Researcher: The target is a bacterial DUF4304 domain-containing protein: MDAALKAIVVPVLRERGFTGSFPHFRRIAAAVDLVTFQFDRNGGGFVIETAVAKKEGFTTHWGKHIPASKLTAWDLNPNERKRLKPREGAGTDAWFRFDGLVSCDAVAREALSQILRDKNA

The starting minibinder is: SMEELVRRTKRILDAIFAGMIAYVESLLKSFEEAGGVTEEQREALKRIVEGYIEFFKGLKRAARNEQIKRFLQYYINQLRQFKREVLGD

A model of the two together, with the target as the first chain:
């Protein structure tokens, strides 16, 4: 699944000005646009977390400053993130599934479709 | 409204989490002022943070609202990061 995302989705993110390394990408301008691929720890699926952060970065509750160049979507509170889902996913907690009959390339193209529909990714 | 309940719950959880961090940091500062943090003291602090993690895991298992579950998972992850970065796990 990683290979399909790196071949199909990541080049488009880079064309849109995103930097970083899989699974975390950021685009730094007046604000910081964040994209993170979050895999199911049991395997077979992933979600895409997107967020917009301040250019100044983020400060943790224990005073650690995380600069924009190192931010990921996981650093932000969930209510400051958006989770992208497959077009035909079931319910609000649908994952991009790759453990079925659909090829990894087809799953990656669906993920790309949802990224292209999102104004912040 | 459900939206207001979620906001209130998040505020309460934020305050609890902030208090947990402040407490462990105050103990670290006290140990440092007393001549440094021993290995035994550091392990005791790790156990305290592990207890906080288990507290949030218990709340997550009992919660029925998906937004609240996501907030609780975030605080669990933040406590793990704190333990790793500050206590040297």
């Amino acid at each position: 699944m990683d290979a399909a995302l790196k071949a199909i989705v990541v080049p488009v993110l880079r064309e849109r000005g995103f930097t970083g390394s899989f699974p975390h990408f950021r685009r730094i301008a007046a604000a910081v646009d964040l994209v993170t691929f979050q895999f199911d720890r049991n395997g077979g699926g992933f979600v895409i977390e997107t967020a917009v952060a301040k250019k100044e970065g983020f400060t943790t509750h224990w005073g650690k400053h995380i600069p924009a160049s190192k931010l990921t979507a996981w650093d932000l509170n969930p209510n400051e993130r958006k989770r992208l889902k497959p077009r035909e996913g079931a319910g609000t907690d649908a994952w991009f599934r790759f453990d079925g009959l659909v090829s990894c390339d087809a799953v990656a193209r669906e993920a790309l479709s949802q990224i292209l529909r999102d104004k912040n990714a | 409204s459900m939206e207001e309940l979620v906001r209130r719950t998040k505020r309460i959880l934020d305050a609890i989490f902030a208090g947990m961090i402040a407490y462990v940091e105050s103990l670290l500062k006290s140990f440092e002022e007393a001549g440094g943090v021993t290995e035994e003291q550091r392990e005791a602090l790790k156990r305290i943070v592990e207890g906080y993690i288990e507290f949030f895991k218990g709340l997550k298992r009992a919660a029925r609202n998906e937004q609240i579950k996501r907030f609780l998972q975030y605080y669990i992850n933040q406590l793990r990061q704190f333990k790793r970065e500050v206590l040297g796990d």

Modeller: All structures and outcomes here are computed predictions, with no binding measured.

Researcher: Is predicted binding preserved, improved or reduced following Q81Y in the binder?

Modeller: Reduced. Q81, on helix 3, rests against the target's W62, but with tyrosine the binder has no reliable placement. The rigid ring may fit poorly there.

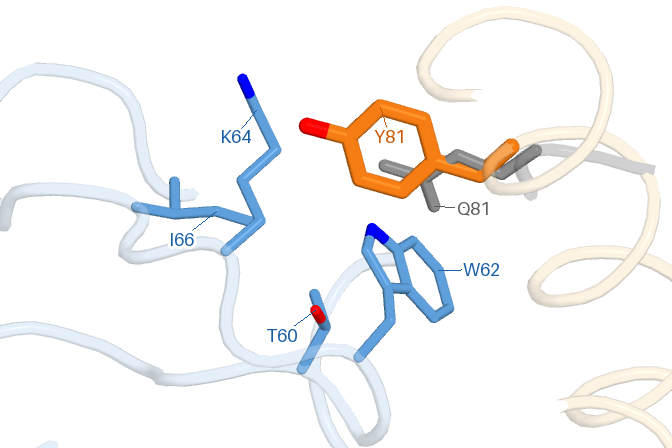
Q81Y with the old side chain in gray, the new in orange, and target residues T60, W62, K64 and I66 in blue. Dashes in these pictures mark polar contacts in a single prediction; a bond that most other predictions lack is treated as absent in the text.

Researcher: Is the A18L variant expected to bind more strongly?

Modeller: No, it's predicted to be weaker. A18, on helix 1, only grazes the target's H61, and leucine leaves the docking uncertain, perhaps for lack of room.

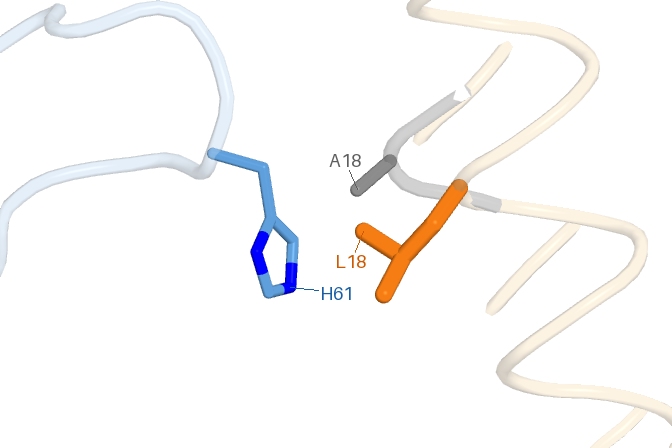
A18L beside target H61.

Researcher: What is the expected affinity change for I21L/Q81I?

Modeller: A predicted decrease. I21, on helix 1, lies against target H61 and W62, and Q81 also meets W62. No dependable complex emerges, and either mutation could be responsible.

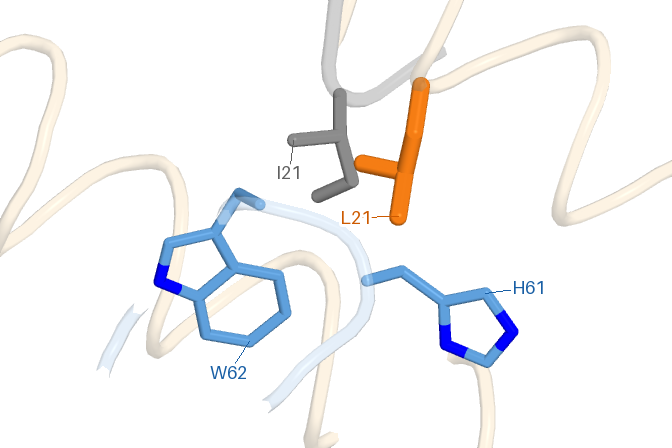
I21L with target H61 and W62.

Researcher: Does modelled binding survive Y74W intact?

Modeller: Yes, and it is predicted to improve. On helix 3, both rings lie along target L76, N77 and P78. Tyrosine hydrogen-bonds to the target's backbone at D75, whereas tryptophan does so at L76 and the target's own W74. The broader ring probably covers this stretch better. This becomes the working design.

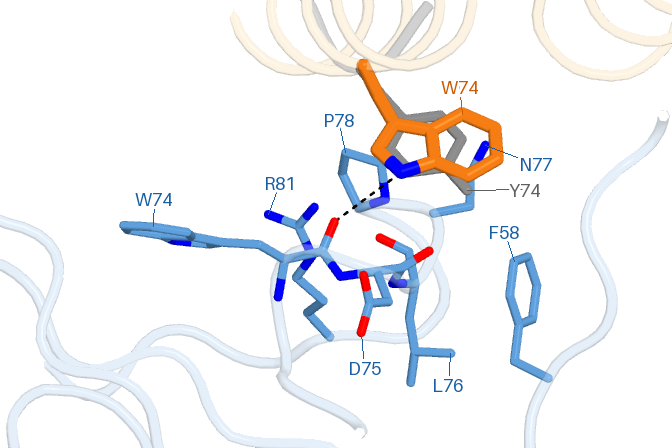
Y74W with target W74, D75, L76, N77 and P78.

Researcher: Verdict on E25L?

Modeller: Neutral, as predicted here. Either side chain on helix 1 leans on target W62, suggesting that this contact doesn't need the charge. We keep E25.

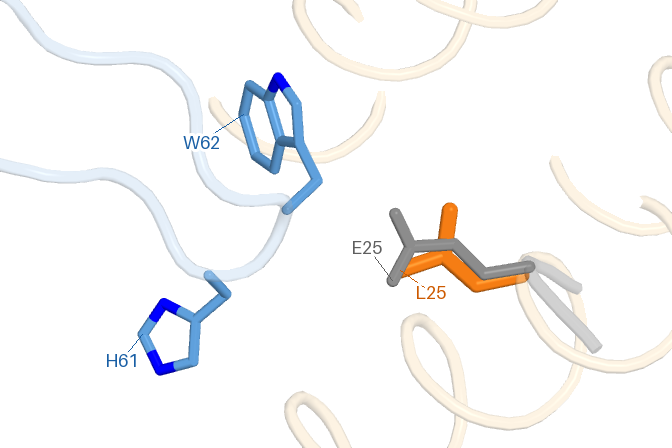
E25L with target H61 and W62.

Researcher: Should A18Q/W74H be considered a downgrade from the working design?

Modeller: Yes, a large predicted downgrade, with no credible docking. Histidine offers target L76, N77 and P78 less surface than tryptophan, while glutamine may crowd target H61. This candidate can't separate the two effects.

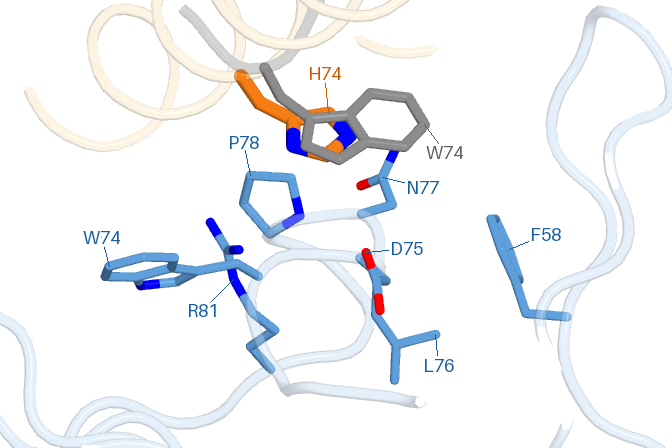
Binder W74H with target W74, D75, L76, N77 and P78.

Researcher: Is computed binding preserved, improved or reduced following F82G?

Modeller: Greatly reduced. F82, on helix 3, presses against target W62, and without it the binder finds no clear position. Glycine removes the aromatic surface and may also loosen the helix.

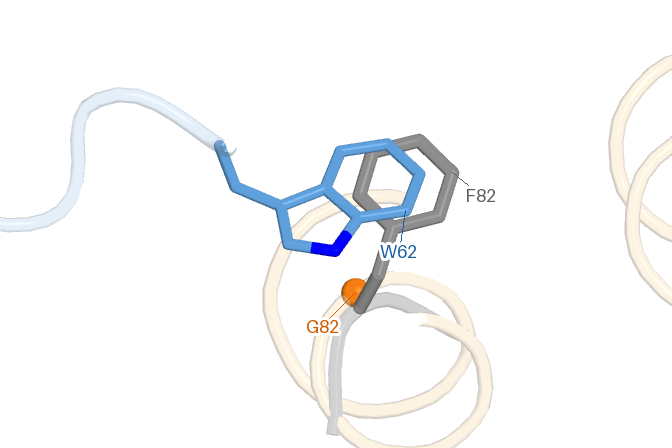
F82G beside target W62.

Researcher: Is A18Q/V86N predicted to be a stronger binder?

Modeller: No, a much weaker one, with no trustworthy placement. V86, on helix 3, gives target W62 a nonpolar contact that asparagine may replace poorly. But A18Q, beside target H61, now appears in two poor candidates and could also be the cause.

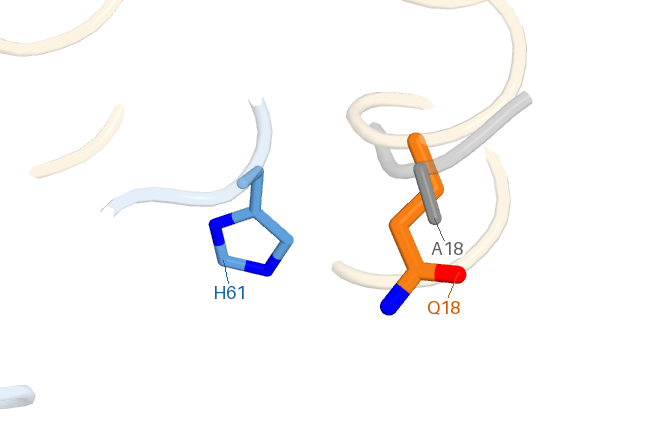
A18Q beside target H61.

Researcher: What affinity change is expected for Q78L?

Modeller: A large predicted decrease. Q78, on helix 3, also touches target W62. Leucine might seem a natural partner for tryptophan, yet the complex becomes uncertain. The contacts don't explain why.

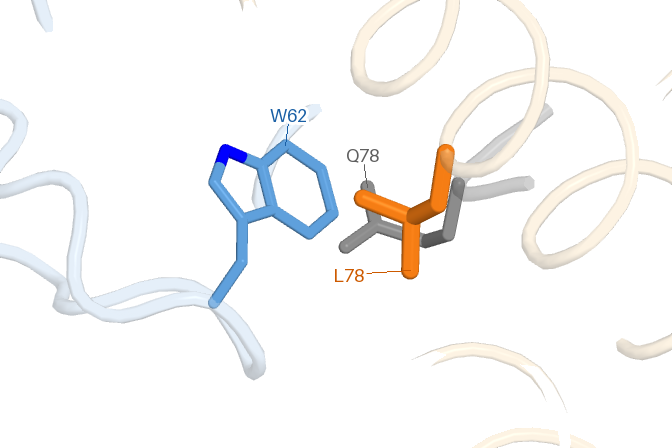
Q78L beside target W62.

Researcher: Does predicted binding survive R70V intact?

Modeller: No, it weakens sharply in the model. R70, on helix 3, forms a salt bridge with target E49 and touches P78 and R83, despite the nearby positive charges of target R81 and R83. Valine yields no reliable complex. It is short, uncharged and less suited to helices, any of which might matter.

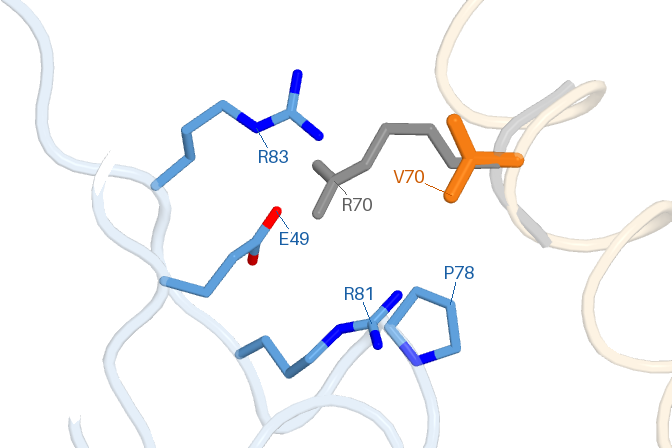
R70V with target E49, P78, R81 and R83.

Researcher: Verdict on F17S?

Modeller: Predicted to be strongly detrimental. F17, on helix 1, sits against target H61, and serine leaves the docking unresolved. A small polar group presumably can't replace the ring's packing.

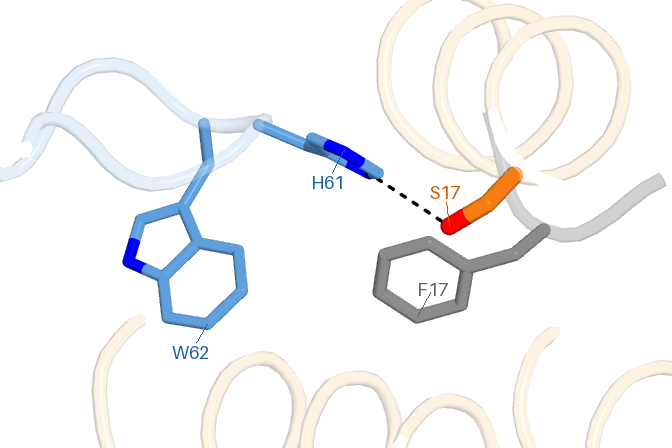
F17S with target H61 and W62.

Researcher: Should we count K10L/Q81R as a downgrade?

Modeller: No, a predicted upgrade. The binder's new R81 keeps the contact with target W62, reaches I66 and forms a salt bridge with D75. On helix 1, L10 only brushes target N79, where lysine rested, and binder Q67 gains a hydrogen bond to N79. Binder I21 loses target H61, and binder W74 loses its backbone bond to L76. The salt bridge is a plausible source of the gain, though neither mutation is isolated. Both enter the working design.

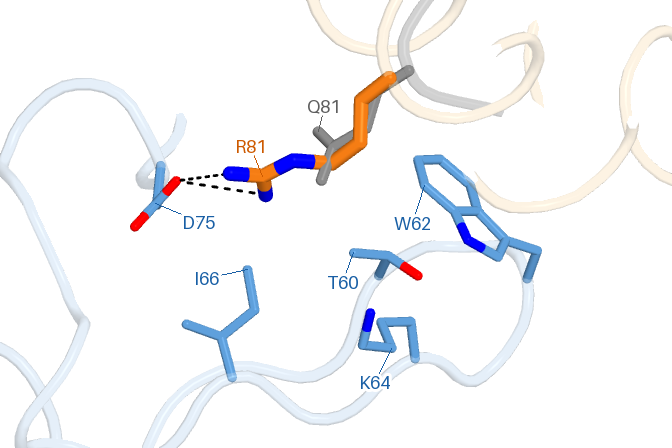
Q81R with target W62, K64, I66 and D75.

Researcher: Is modelled binding preserved, improved or reduced following E25L/Q67G?

Modeller: Reduced. L25 still meets target W62, but glycine on helix 3 gives up Q67's hydrogen bond to target N79. The contacts just lost with target H61 and L76 return, apparently without compensating. Since E25L was neutral earlier, Q67G is the likelier cause.

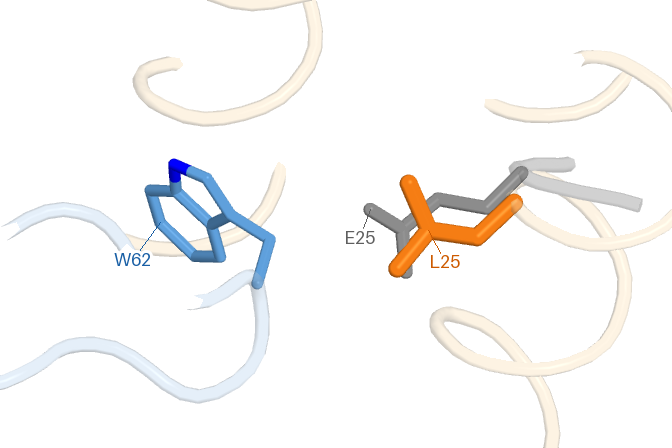
E25L beside target W62.

Researcher: Is the R81L/V86D variant expected to bind more strongly?

Modeller: No, it's predicted to be weaker. Leucine keeps target W62 but loses I66 and the D75 salt bridge, while D86 swaps valine's packing against W62 for a hydrogen bond. W62 also gains binder F17 and loses E25. The missing salt bridge or the new charge beside the ring could account for it.

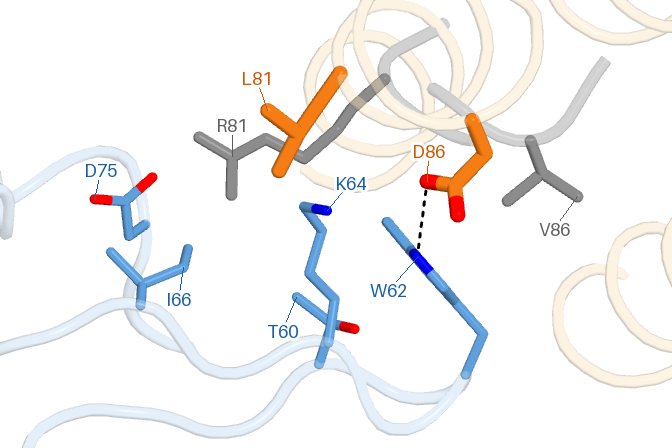
Binder R81L/V86D with target W62, K64, I66 and D75.

Researcher: What is the expected affinity change for W74Y/Q78I?

Modeller: A large predicted decrease, with no convincing complex. This returns the smaller ring to target L76, N77 and P78 and again puts a hydrophobic residue in place of the glutamine beside target W62. Earlier candidates suggest that both may hurt.

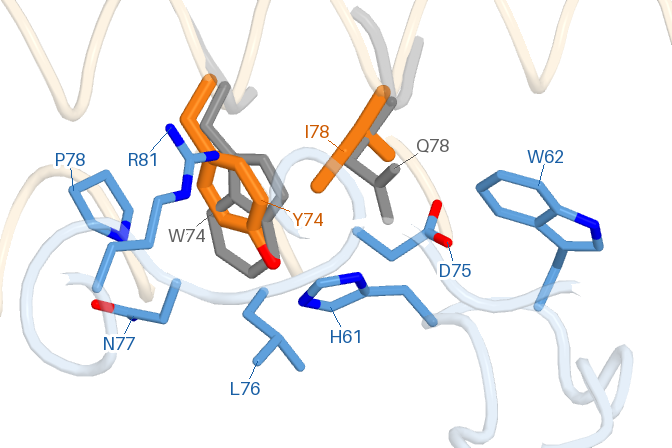
Binder W74Y/Q78I with target W62, D75, L76, N77 and P78.

Researcher: Does computed binding survive R70F intact?

Modeller: No, it is predicted to weaken greatly. Phenylalanine lies against target R83 but loses arginine's contacts with E49 and P78, and binder Q67 lets go of target N79. Neither a small nor a large hydrophobic residue seems to suit this charged patch, even though both remove a like-charge pairing.

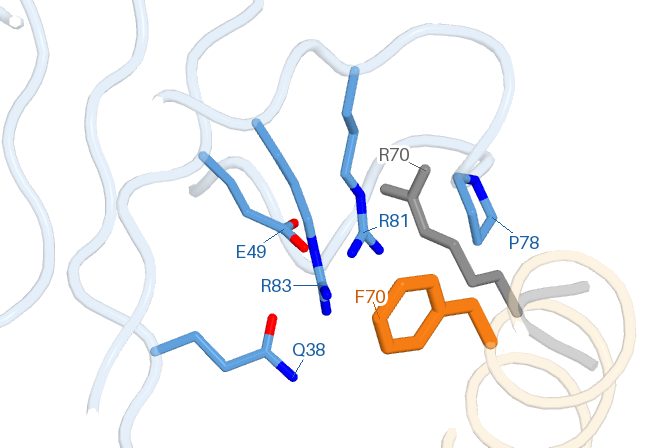
R70F with target E49, P78, R81 and R83.

Researcher: Verdict on F17Y/E85R?

Modeller: Strongly detrimental in the prediction, with no settled placement. E85, on helix 3, forms a salt bridge with target K64, which arginine would probably repel. Tyrosine adds a hydroxyl to the ring that meets target H61. Either could contribute.

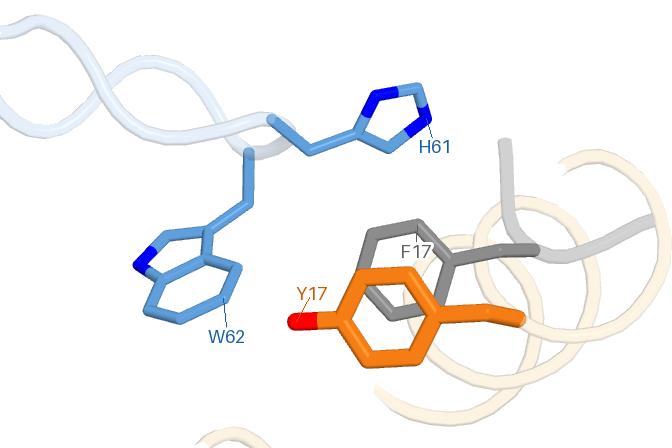
F17Y with target H61 and W62.

Researcher: Is E25L alone a downgrade from the current working design?

Modeller: No, essentially a lateral move in the model. Leucine keeps the contact with target W62, while binder I21 regains target H61 and binder W74 its backbone bond to L76. This points to Q67G as the liability in E25L/Q67G. E25 stays.

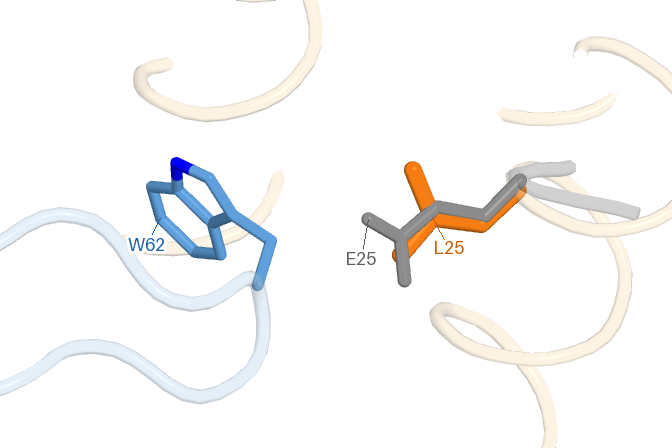
E25L with target W62.

Researcher: Is predicted binding preserved, improved or reduced following F71N?

Modeller: Improved. F71, on helix 3, lies across target N77, P78 and N79. Asparagine still touches P78 and hydrogen-bonds to N77 and the backbone of N79, probably a better match for this polar stretch. Nearby, binder D14 moves its hydrogen bond from target H61 to N77, Q67 moves from N79 to the P78 backbone, and I21 regains H61. Binder R70 loses its salt bridge with target E49, so that bridge alone can't explain the preference for arginine. The mutation is kept.

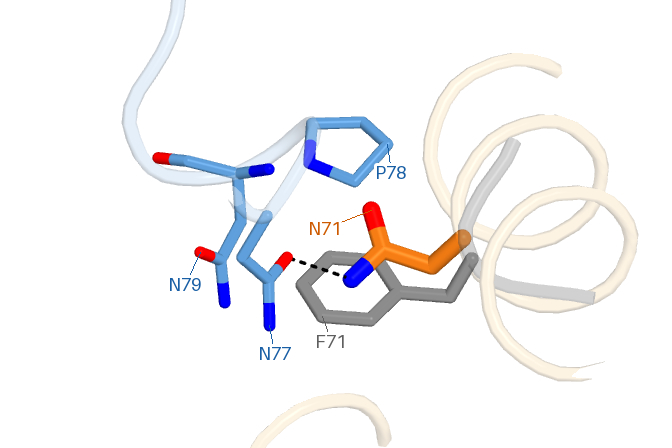
F71N with target N77, P78 and N79.

Researcher: Which design is best overall?

Modeller: The one carrying K10L/F71N/Y74W/Q81R. It is predicted to bind far better than the start, with a confidently modelled interface: SMEELVRRTLRILDAIFAGMIAYVESLLKSFEEAGGVTEEQREALKRIVEGYIEFFKGLKRAARNEQIKRNLQWYINQLRRFKREVLGD

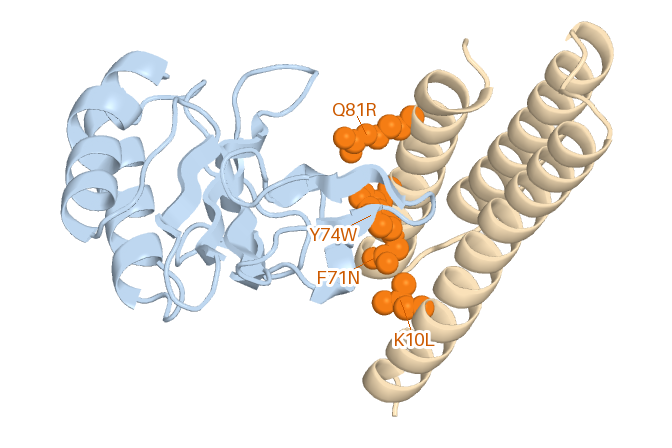
The whole final complex, with the target in pale blue, the binder in pale orange and the side chains that differ from the start as orange spheres.

Researcher: What does this target want from a binder?

Modeller: The predictions favor covering two patches. At the target's H61 and W62 loop, they favor aromatic rings at binder positions 17 and 82, glutamine at 78 and a small residue at 18. I21 and V86 add nonpolar contacts, though neither is varied alone, and position 25 accepts glutamate or leucine. Alongside, complementary charges appear useful: arginine at 81 for target D75 and glutamate at 85 for target K64, both inferred from paired mutations.

Along the target's L76 to N79 stretch, they favor tryptophan at binder position 74, hydrogen-bonding amides at 67 and 71, and arginine at 70, although the contacts don't fully explain that arginine.

They disfavor stripping the rings from 17 or 82, enlarging 18, placing glycine at 67 or tyrosine at 81, and making 70 or 78 hydrophobic. Added hydrophobic surface is no general remedy here, and where the target offers polar groups, a small hydrogen-bonding side chain can be predicted to outperform a large ring.